# Minibinder mutations against a type I restriction enzyme R protein domain

The target is a bacterial type I restriction enzyme R protein N-terminal domain-containing protein.

Target sequence: MDFKSPLSNLSEVLLQIQESANLYRETLRKNESATRAVLIDPILRALGWDTANTNMVEVEKTMDSVRADYALYDSNAIPRIIVEAKALGTNLQQKKLIMSLVTYAFSFGLSDVFLTDGMIWQHFDNF

Starting binder: MIRVRILTLPGKDGKRAVVVAEKDDDDDDEDEEEIMSKFFKALLPPDMSEEEIEELKESVKKMMEEIKKQ

Backbone model:
Amino acid sequence: MDFKSPLSNLSEVLLQIQESANLYRETLRKNESATRAVLIDPILRALGWDTANTNMVEVEKTMDSVRADYALYDSNAIPRIIVEAKALGTNLQQKKLIMSLVTYAFSFGLSDVFLTDGMIWQHFDNF
Amino acid sequence: MIRVRILTLPGKDGKRAVVVAEKDDDDDDEDEEEIMSKFFKALLPPDMSEEEIEELKESVKKMMEEIKKQ
């Protein structure tokens, strides 16, 4: 059995999640947790983030009064990336939602925040 | 802000994954490949080797180029 890097199967993973989104769209539109499990986690894993490894990926990370859906850590156990998830099909361009991401960035001391519904990913930096 | 969309289009050998990137305030002459490269570089684990990053760039470039070959 060949051992592949996570990146060697990215296109396959993207095809798989697209089929899942088509088959289960109404469920995923109503359920952020399902969207995370079915669409978002497979993308993170394909990019090299082992979502079962709590040293790399922490879910529901709280800092003071702010909670992030995902915190992604470097090899020194320092959080570098915050990912905020929404149910499939959520309007990711709402001003109120985007302003809350500024709060995440300041609360966690980070400059890179991602907002996603699994099919659309938005990267915010330089707040 | 960079926005990446994941799509599926028909191809010669069946369905294929396609990725599209755009950037807000893109009045400058930035091309889509550079925007996409910035996006993935910000989301990849920091210990990823340069070889792995190059593999990603090639895989992503193929998914971008299929849009242009309608």

All structures and binding effects described here are predicted by computation, not measured in a laboratory.

## The binder's first helix and first strand

The first mutant changes I to L at position 35 of the binder, and predicted affinity is essentially unchanged. Neither side chain makes lasting contact with the target from this spot in the first helix, so the swap probably has little to act on. The template, meaning the best design so far, remains the starting sequence.

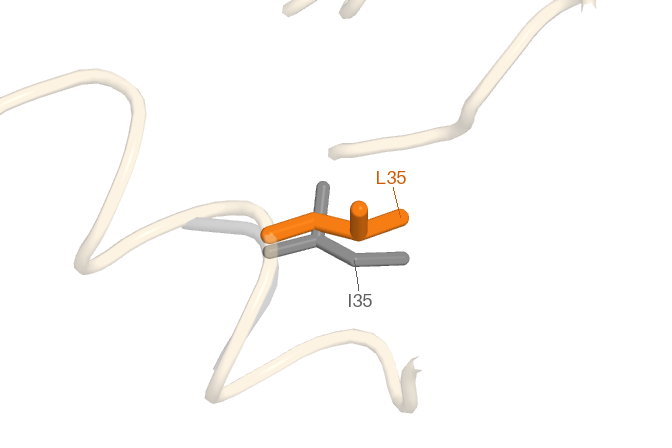
I to L at position 35, with no target residue near enough to draw; close-ups show the old side chain in gray, the new one in orange and target residues in blue. These views use one predicted model apiece and draw its polar contacts as dashes; the text goes by what most predictions agree on, which may be fewer bonds.

Changing I to T at position 2 and T to A at position 8 is predicted to impair binding. Both lie in the first strand. T2 keeps the backbone hydrogen bond to target H123, and A8 settles against target Q18. However, binder I6 loses its hydrogen bond and packing with Q18, and binder A42 leaves H123. These losses may outweigh the new contact, and the pair is dropped.

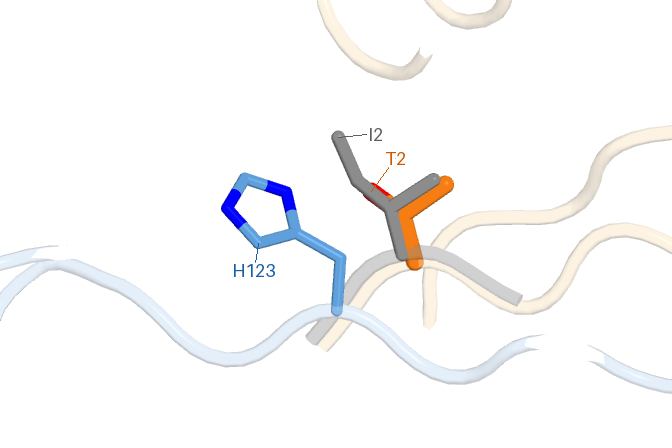
I to T at position 2, beside target H123.

The calculation disfavors R to V at position 5 combined with I to S at position 6. In the template, I6 rests against target L14 and Q18 and pairs its backbone with M119; the small, polar S6 only grazes W121 and Q122. The strand slides along the target, so that V5 replaces binder I2 as the backbone partner of H123. Losing a hydrophobic anchor is a plausible cost, though the mutations are not tested separately.

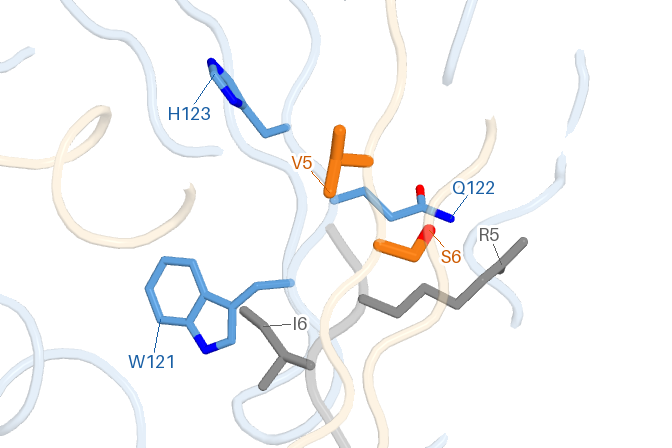
R to V at position 5 and I to S at position 6, near target W121, Q122 and H123, with the old binder laid onto the new pose.

## The end of the first helix and the binder's loops

R to V at position 16, together with L to M at position 43, gives a predicted loss. Loop residue 16 only brushes target L15 in either form. Binder M43 keeps the leucine's contacts with target L47, F114 and W121, and its backbone bond to W49. Nearby, binder P45 reaches target M56 while P46 leaves W49. Such modest changes do not clearly explain the result.

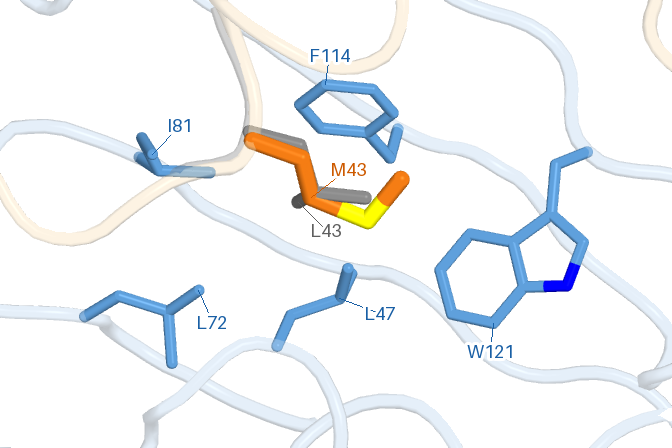
L to M at position 43, among target L47, L72, I81, F114 and W121.

With P to V at position 45 alone, predicted affinity falls sharply. The proline, in the loop after the first helix, lies against target G48 and W49. Valine keeps both contacts, adds M56 and forms a backbone hydrogen bond with target L47, so the contacts do not account for the loss. One possibility is that proline's ring holds the loop in a useful shape.

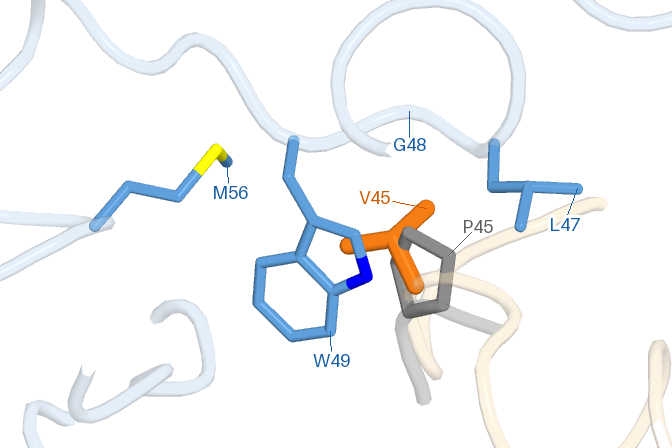
P to V at position 45, with target L47, G48, W49 and M56.

The next mutant, A to E at position 17 and P to Q at position 46, is predicted to impair binding. Binder A17 touches target L14 and L15, a hydrophobic surface poorly suited to a charge, and E17 holds no contact there. Q46 gives up the proline's contacts with target W49 and D74 and merely skims R80. The binder also repositions, and either loop mutation could be responsible.

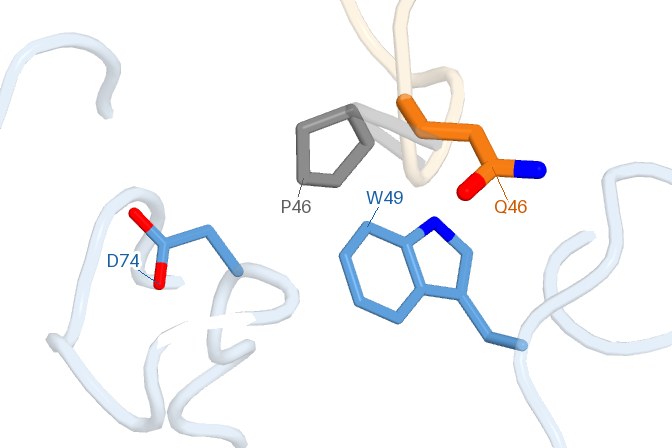
P to Q at position 46, near target W49 and D74.

Combining R to I at position 16 with F to L at position 39 brings a large predicted loss. No reliable complex emerges, so the new contacts are unknown. In the template, R16 hardly meets the target, whereas F39 sits against target F114, W121 and H123. Leucine lacks the broad, flat face that suits these rings, making it the likelier cause.

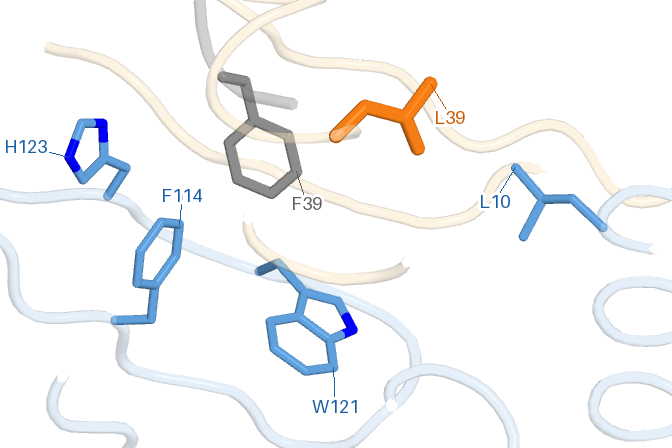
F to L at position 39, laid onto the earlier design's pose, with target L10, F114, W121 and H123.

F to N at position 40 with P to A at position 46 is strongly disfavored by the calculation, which cannot place the binder with confidence. The mutant replaces a hydrophobic partner of target L47 with a polar amide and removes the proline ring beside target W49 and D74. Either change could weaken this part of the interface.

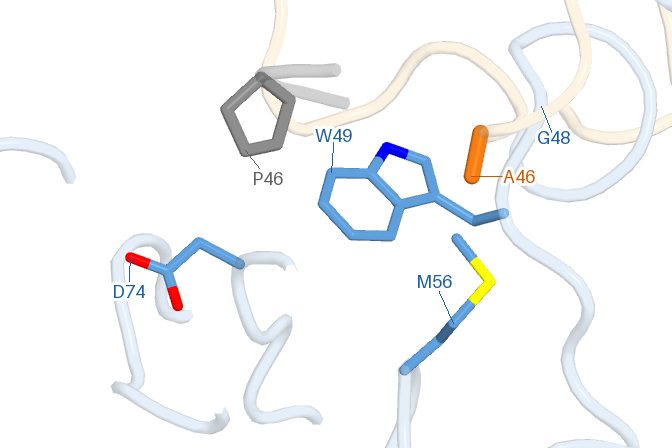
P to A at position 46, laid onto the earlier design's pose, with target G48, W49, M56 and D74.

Predicted affinity falls steeply for F to Q at position 39 with P to I at position 45. The binding arrangement is again uncertain. Glutamine puts a polar group where F39 meets the target's aromatic cluster, and isoleucine removes the proline beside target G48 and W49, whose replacement by valine is already costly. Both may contribute, and the starting design remains the template.

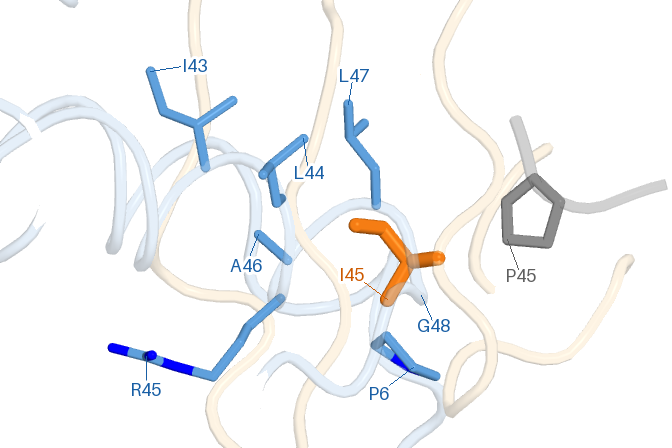
P to I at position 45, laid onto the earlier design's pose, near target residues including L44, L47 and G48.

## The first strand and its neighbors

M to N at position 1 and R to Y at position 5 together produce a predicted loss. Binder M1 lies against target Q122 and F124, whereas N1 makes a backbone hydrogen bond to N126. The strand slides, with Y5 pairing with and leaning on target H123, and binder R3 trading I120 and Q122 for D125. The new contacts apparently do not repay those given up.

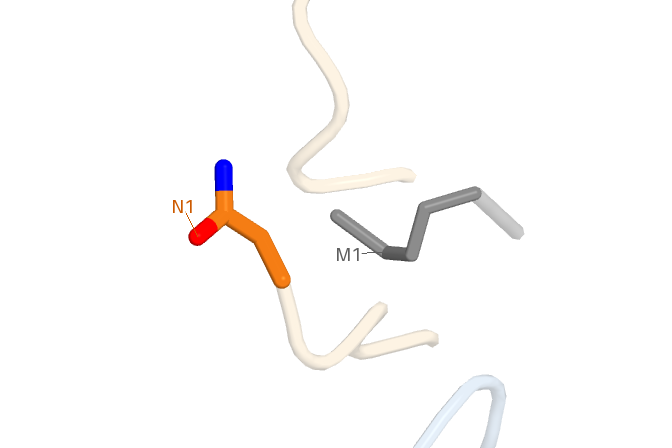
M to N at position 1, with the old binder laid onto the new pose and no target residue near enough to draw.

Changing R to M at position 3 and P to L at position 10 is predicted to improve binding. Binder R3 hydrogen-bonds to target Q93 and Q122; M3 instead pairs its backbone with D125 and touches D125 and N126. Loop residue P10 has no lasting partner, but L10 reaches target N22 and M119. The strand slides, bringing binder I2 against target V102 and F124, and binder V4 against F124.

Similar slides occur in disfavored mutants, so the movement alone is unlikely to explain the gain. The added hydrophobic contact may help, but neither mutation is isolated. Both pass into the new template.

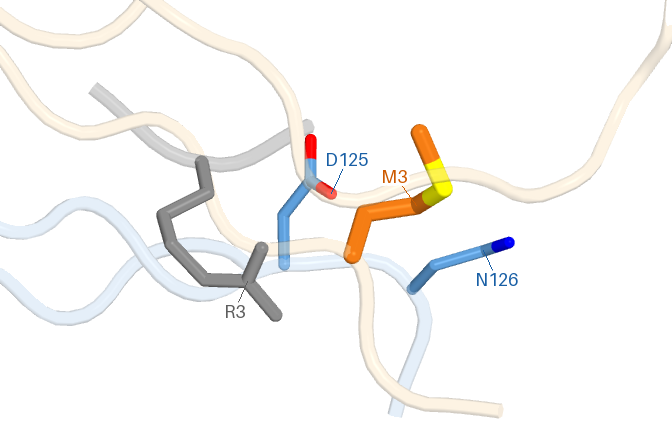
R to M at position 3, beside target D125 and N126, with the old binder laid onto the new pose.

On this template, L to K at position 10 with R to K at position 16 is disfavored by the calculation. Binder K10 loses the leucine's contacts with target N22 and M119. K16 only brushes L15, whereas arginine now lies against target L15 and Q18. The strand slips back toward its original alignment, suggesting that one or both loop residues help hold the newer one.

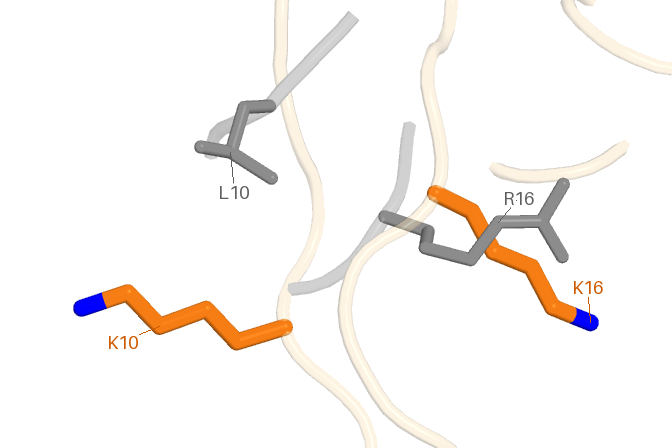
L to K at position 10 and R to K at position 16, with the old binder laid onto the new pose and no target residue near enough to draw.

V to Y at position 4 plus A to F at position 42 is predicted to impair binding severely. Binder Y4 keeps the valine's contact with target F124. In the first helix, A42 touches target F114 and H123, but F42 retains only H123. The larger rings gain no new partners and may crowd the interface, although the contacts change little for so large a loss.

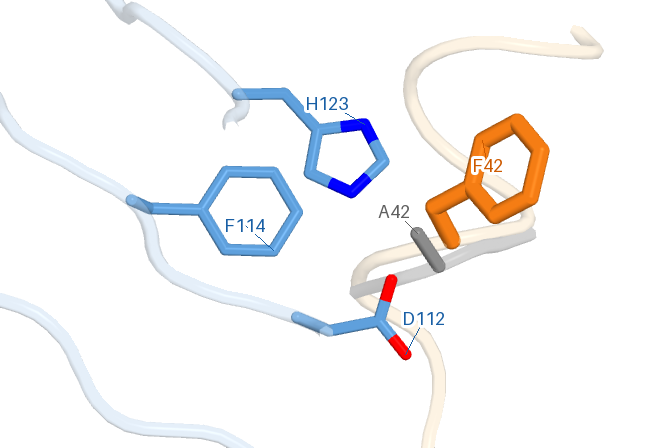
A to F at position 42, with target D112, F114 and H123.

## The two helices and the first strand

A single mutation, S to I at position 59, yields a predicted gain. In the second helix, serine only skims target L7, L10 and S11, while isoleucine makes firm contact with L7. A larger nonpolar side chain probably covers this leucine-rich surface better. Elsewhere, binder P46 engages target W49 and R80 and binder D47 bonds to the backbone of S75, although I2 leaves V102. I59 joins the template.

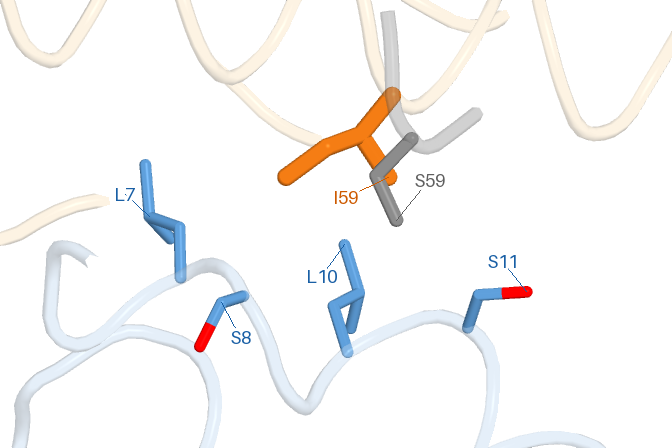
S to I at position 59, facing target L7, S8, L10 and S11.

Predicted affinity falls with L to F at position 9 and E to Y at position 52. Strand residue F9 keeps the leucine's contacts with target L14 and M119 and adds I17, Q18, I43 and W121. In the second helix, Y52 meets target S5 and L7 and bonds to the L47 backbone, where glutamate hardly touched anything. However, binder D47 approaches the like-charged target D74, binder A17 loses its bond to Q18, and binder M48 leaves L7. Repulsion or strain may offset the extra contact.

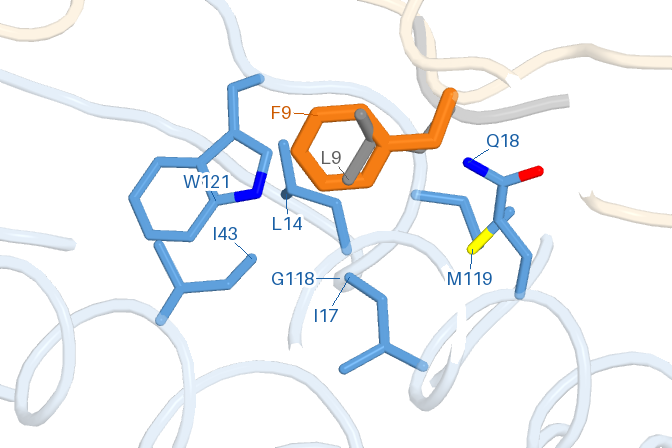
L to F at position 9, among target residues including L14, I17, M119 and W121.

The calculation strongly disfavors L to T at position 9 with L to I at position 43. Binder T9 loses both the packing against target L14 and M119 and the backbone pairing with M119. Binder I43 keeps most of the leucine's contacts but no longer reaches target L44. The strand slips back, separating binder R5 from target H123. Threonine may be too small and polar to anchor it, though isoleucine's different branching could also matter.

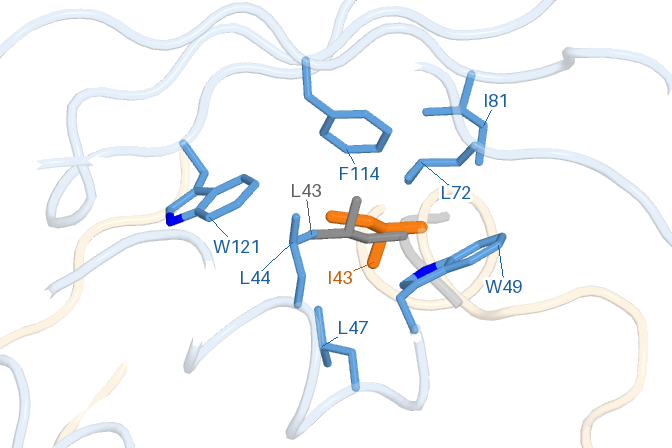
L to I at position 43, among target residues including L44, L47, F114 and W121.

F to A at position 39, made alone, causes a large predicted loss, and no dependable complex is obtained. A methyl group cannot stand in for the ring that meets target F114, W121 and H123. This mutant isolates the importance of F39 and agrees with the paired mutants carrying leucine or glutamine there.

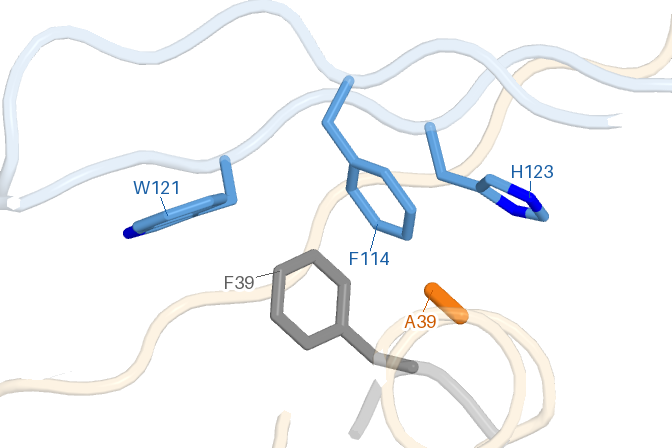
F to A at position 39, facing target F114, W121 and H123.

I to T at position 2 and T to A at position 8, repeated on the current template, are predicted to improve binding. Binder I2 now lies against target F124 and F127, and T2 exchanges those contacts for backbone pairing with D125. Residue 8 only grazes target M119 and I120 in either form. Binder M1 gains target V102 and binder F40 gains L14, while R5 stops packing against H123 and A17 loses its bond to Q18.

The same pair is disfavored in the starting design, probably because the strand's earlier alignment gives these positions different neighbors. This time both mutations are carried forward.

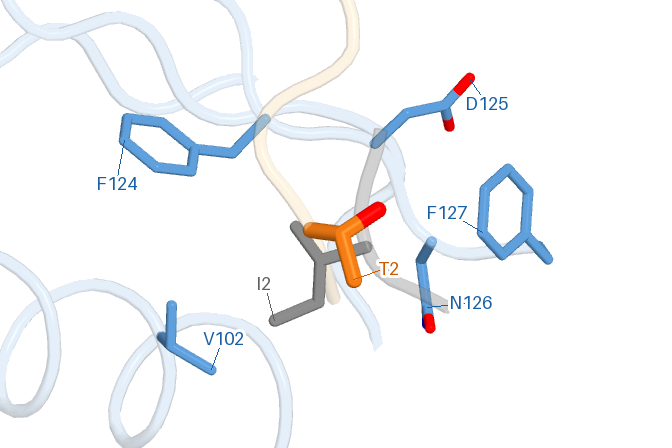
I to T at position 2, near target V102, F124, D125, N126 and F127.

V to I at position 4 with F to A at position 39 lowers predicted affinity drastically. Where the binder would sit is unclear. In the template, V4 pairs its backbone with target H123 and touches H123 and D125. Removing the F39 ring is enough for a large loss in the previous template, so little can be concluded about I4.

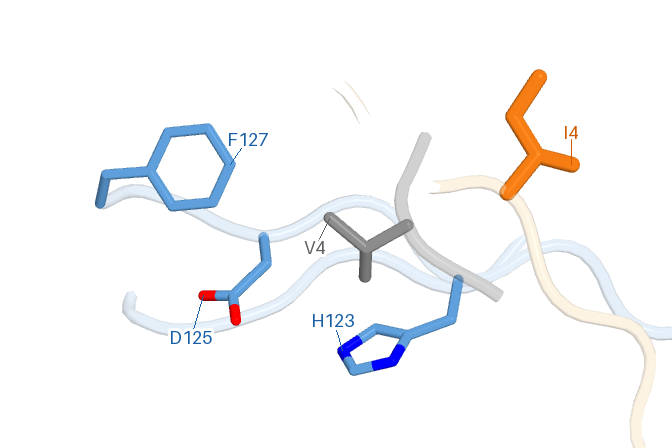
V to I at position 4, laid onto the earlier design's pose, with target H123, D125 and F127.

## The resulting design

The best design carries T2, M3, A8, L10 and I59. It is predicted to bind far better than the starting design, and its interface is modelled with confidence.

Final sequence: MTMVRILALLGKDGKRAVVVAEKDDDDDDEDEEEIMSKFFKALLPPDMSEEEIEELKEIVKKMMEEIKKQ

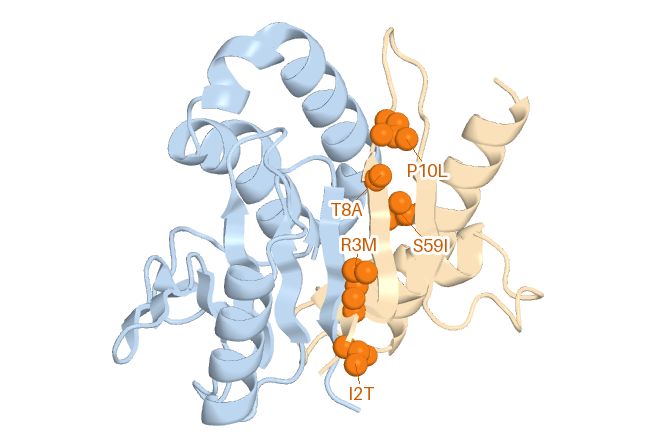
The whole final complex, with the target in pale blue, the binder in pale orange and side chains that differ from the start as orange spheres.

## What this target wants from a binder

The predictions favor a binder strand paired along the target's edge from M119 to D125, through the backbones of binder T2, V4, R5, L7 and L9. Nonpolar side chains support it: M1 against target V102 and F124, M3 against Q122 and F124, I6 against I120 and Q122, and L9 against I17 and M119. Leucine is favored at binder position 10 in combination with M3, although it has no steady contact in the final model.

The clearest side-chain preferences, each isolated by a single mutation, are phenylalanine at position 39 against target F114, W121 and H123, proline at 45 beside target G48 and W49, and isoleucine over serine at 59 against target L7 and L10. Paired mutants also support keeping the hydrophobic F40 and L43 near target L47, P46 beside W49, and R16 beside S11 and L15.

The predictions argue against shrinking F39, replacing the loop prolines or putting polar groups at hydrophobic anchors. Added bulk at positions 4, 9, 42 and 52 is disfavored in the pairs tested, even when it makes more contact. Strand mutations are best judged in the current alignment, since the same change can turn from a predicted loss into a predicted gain.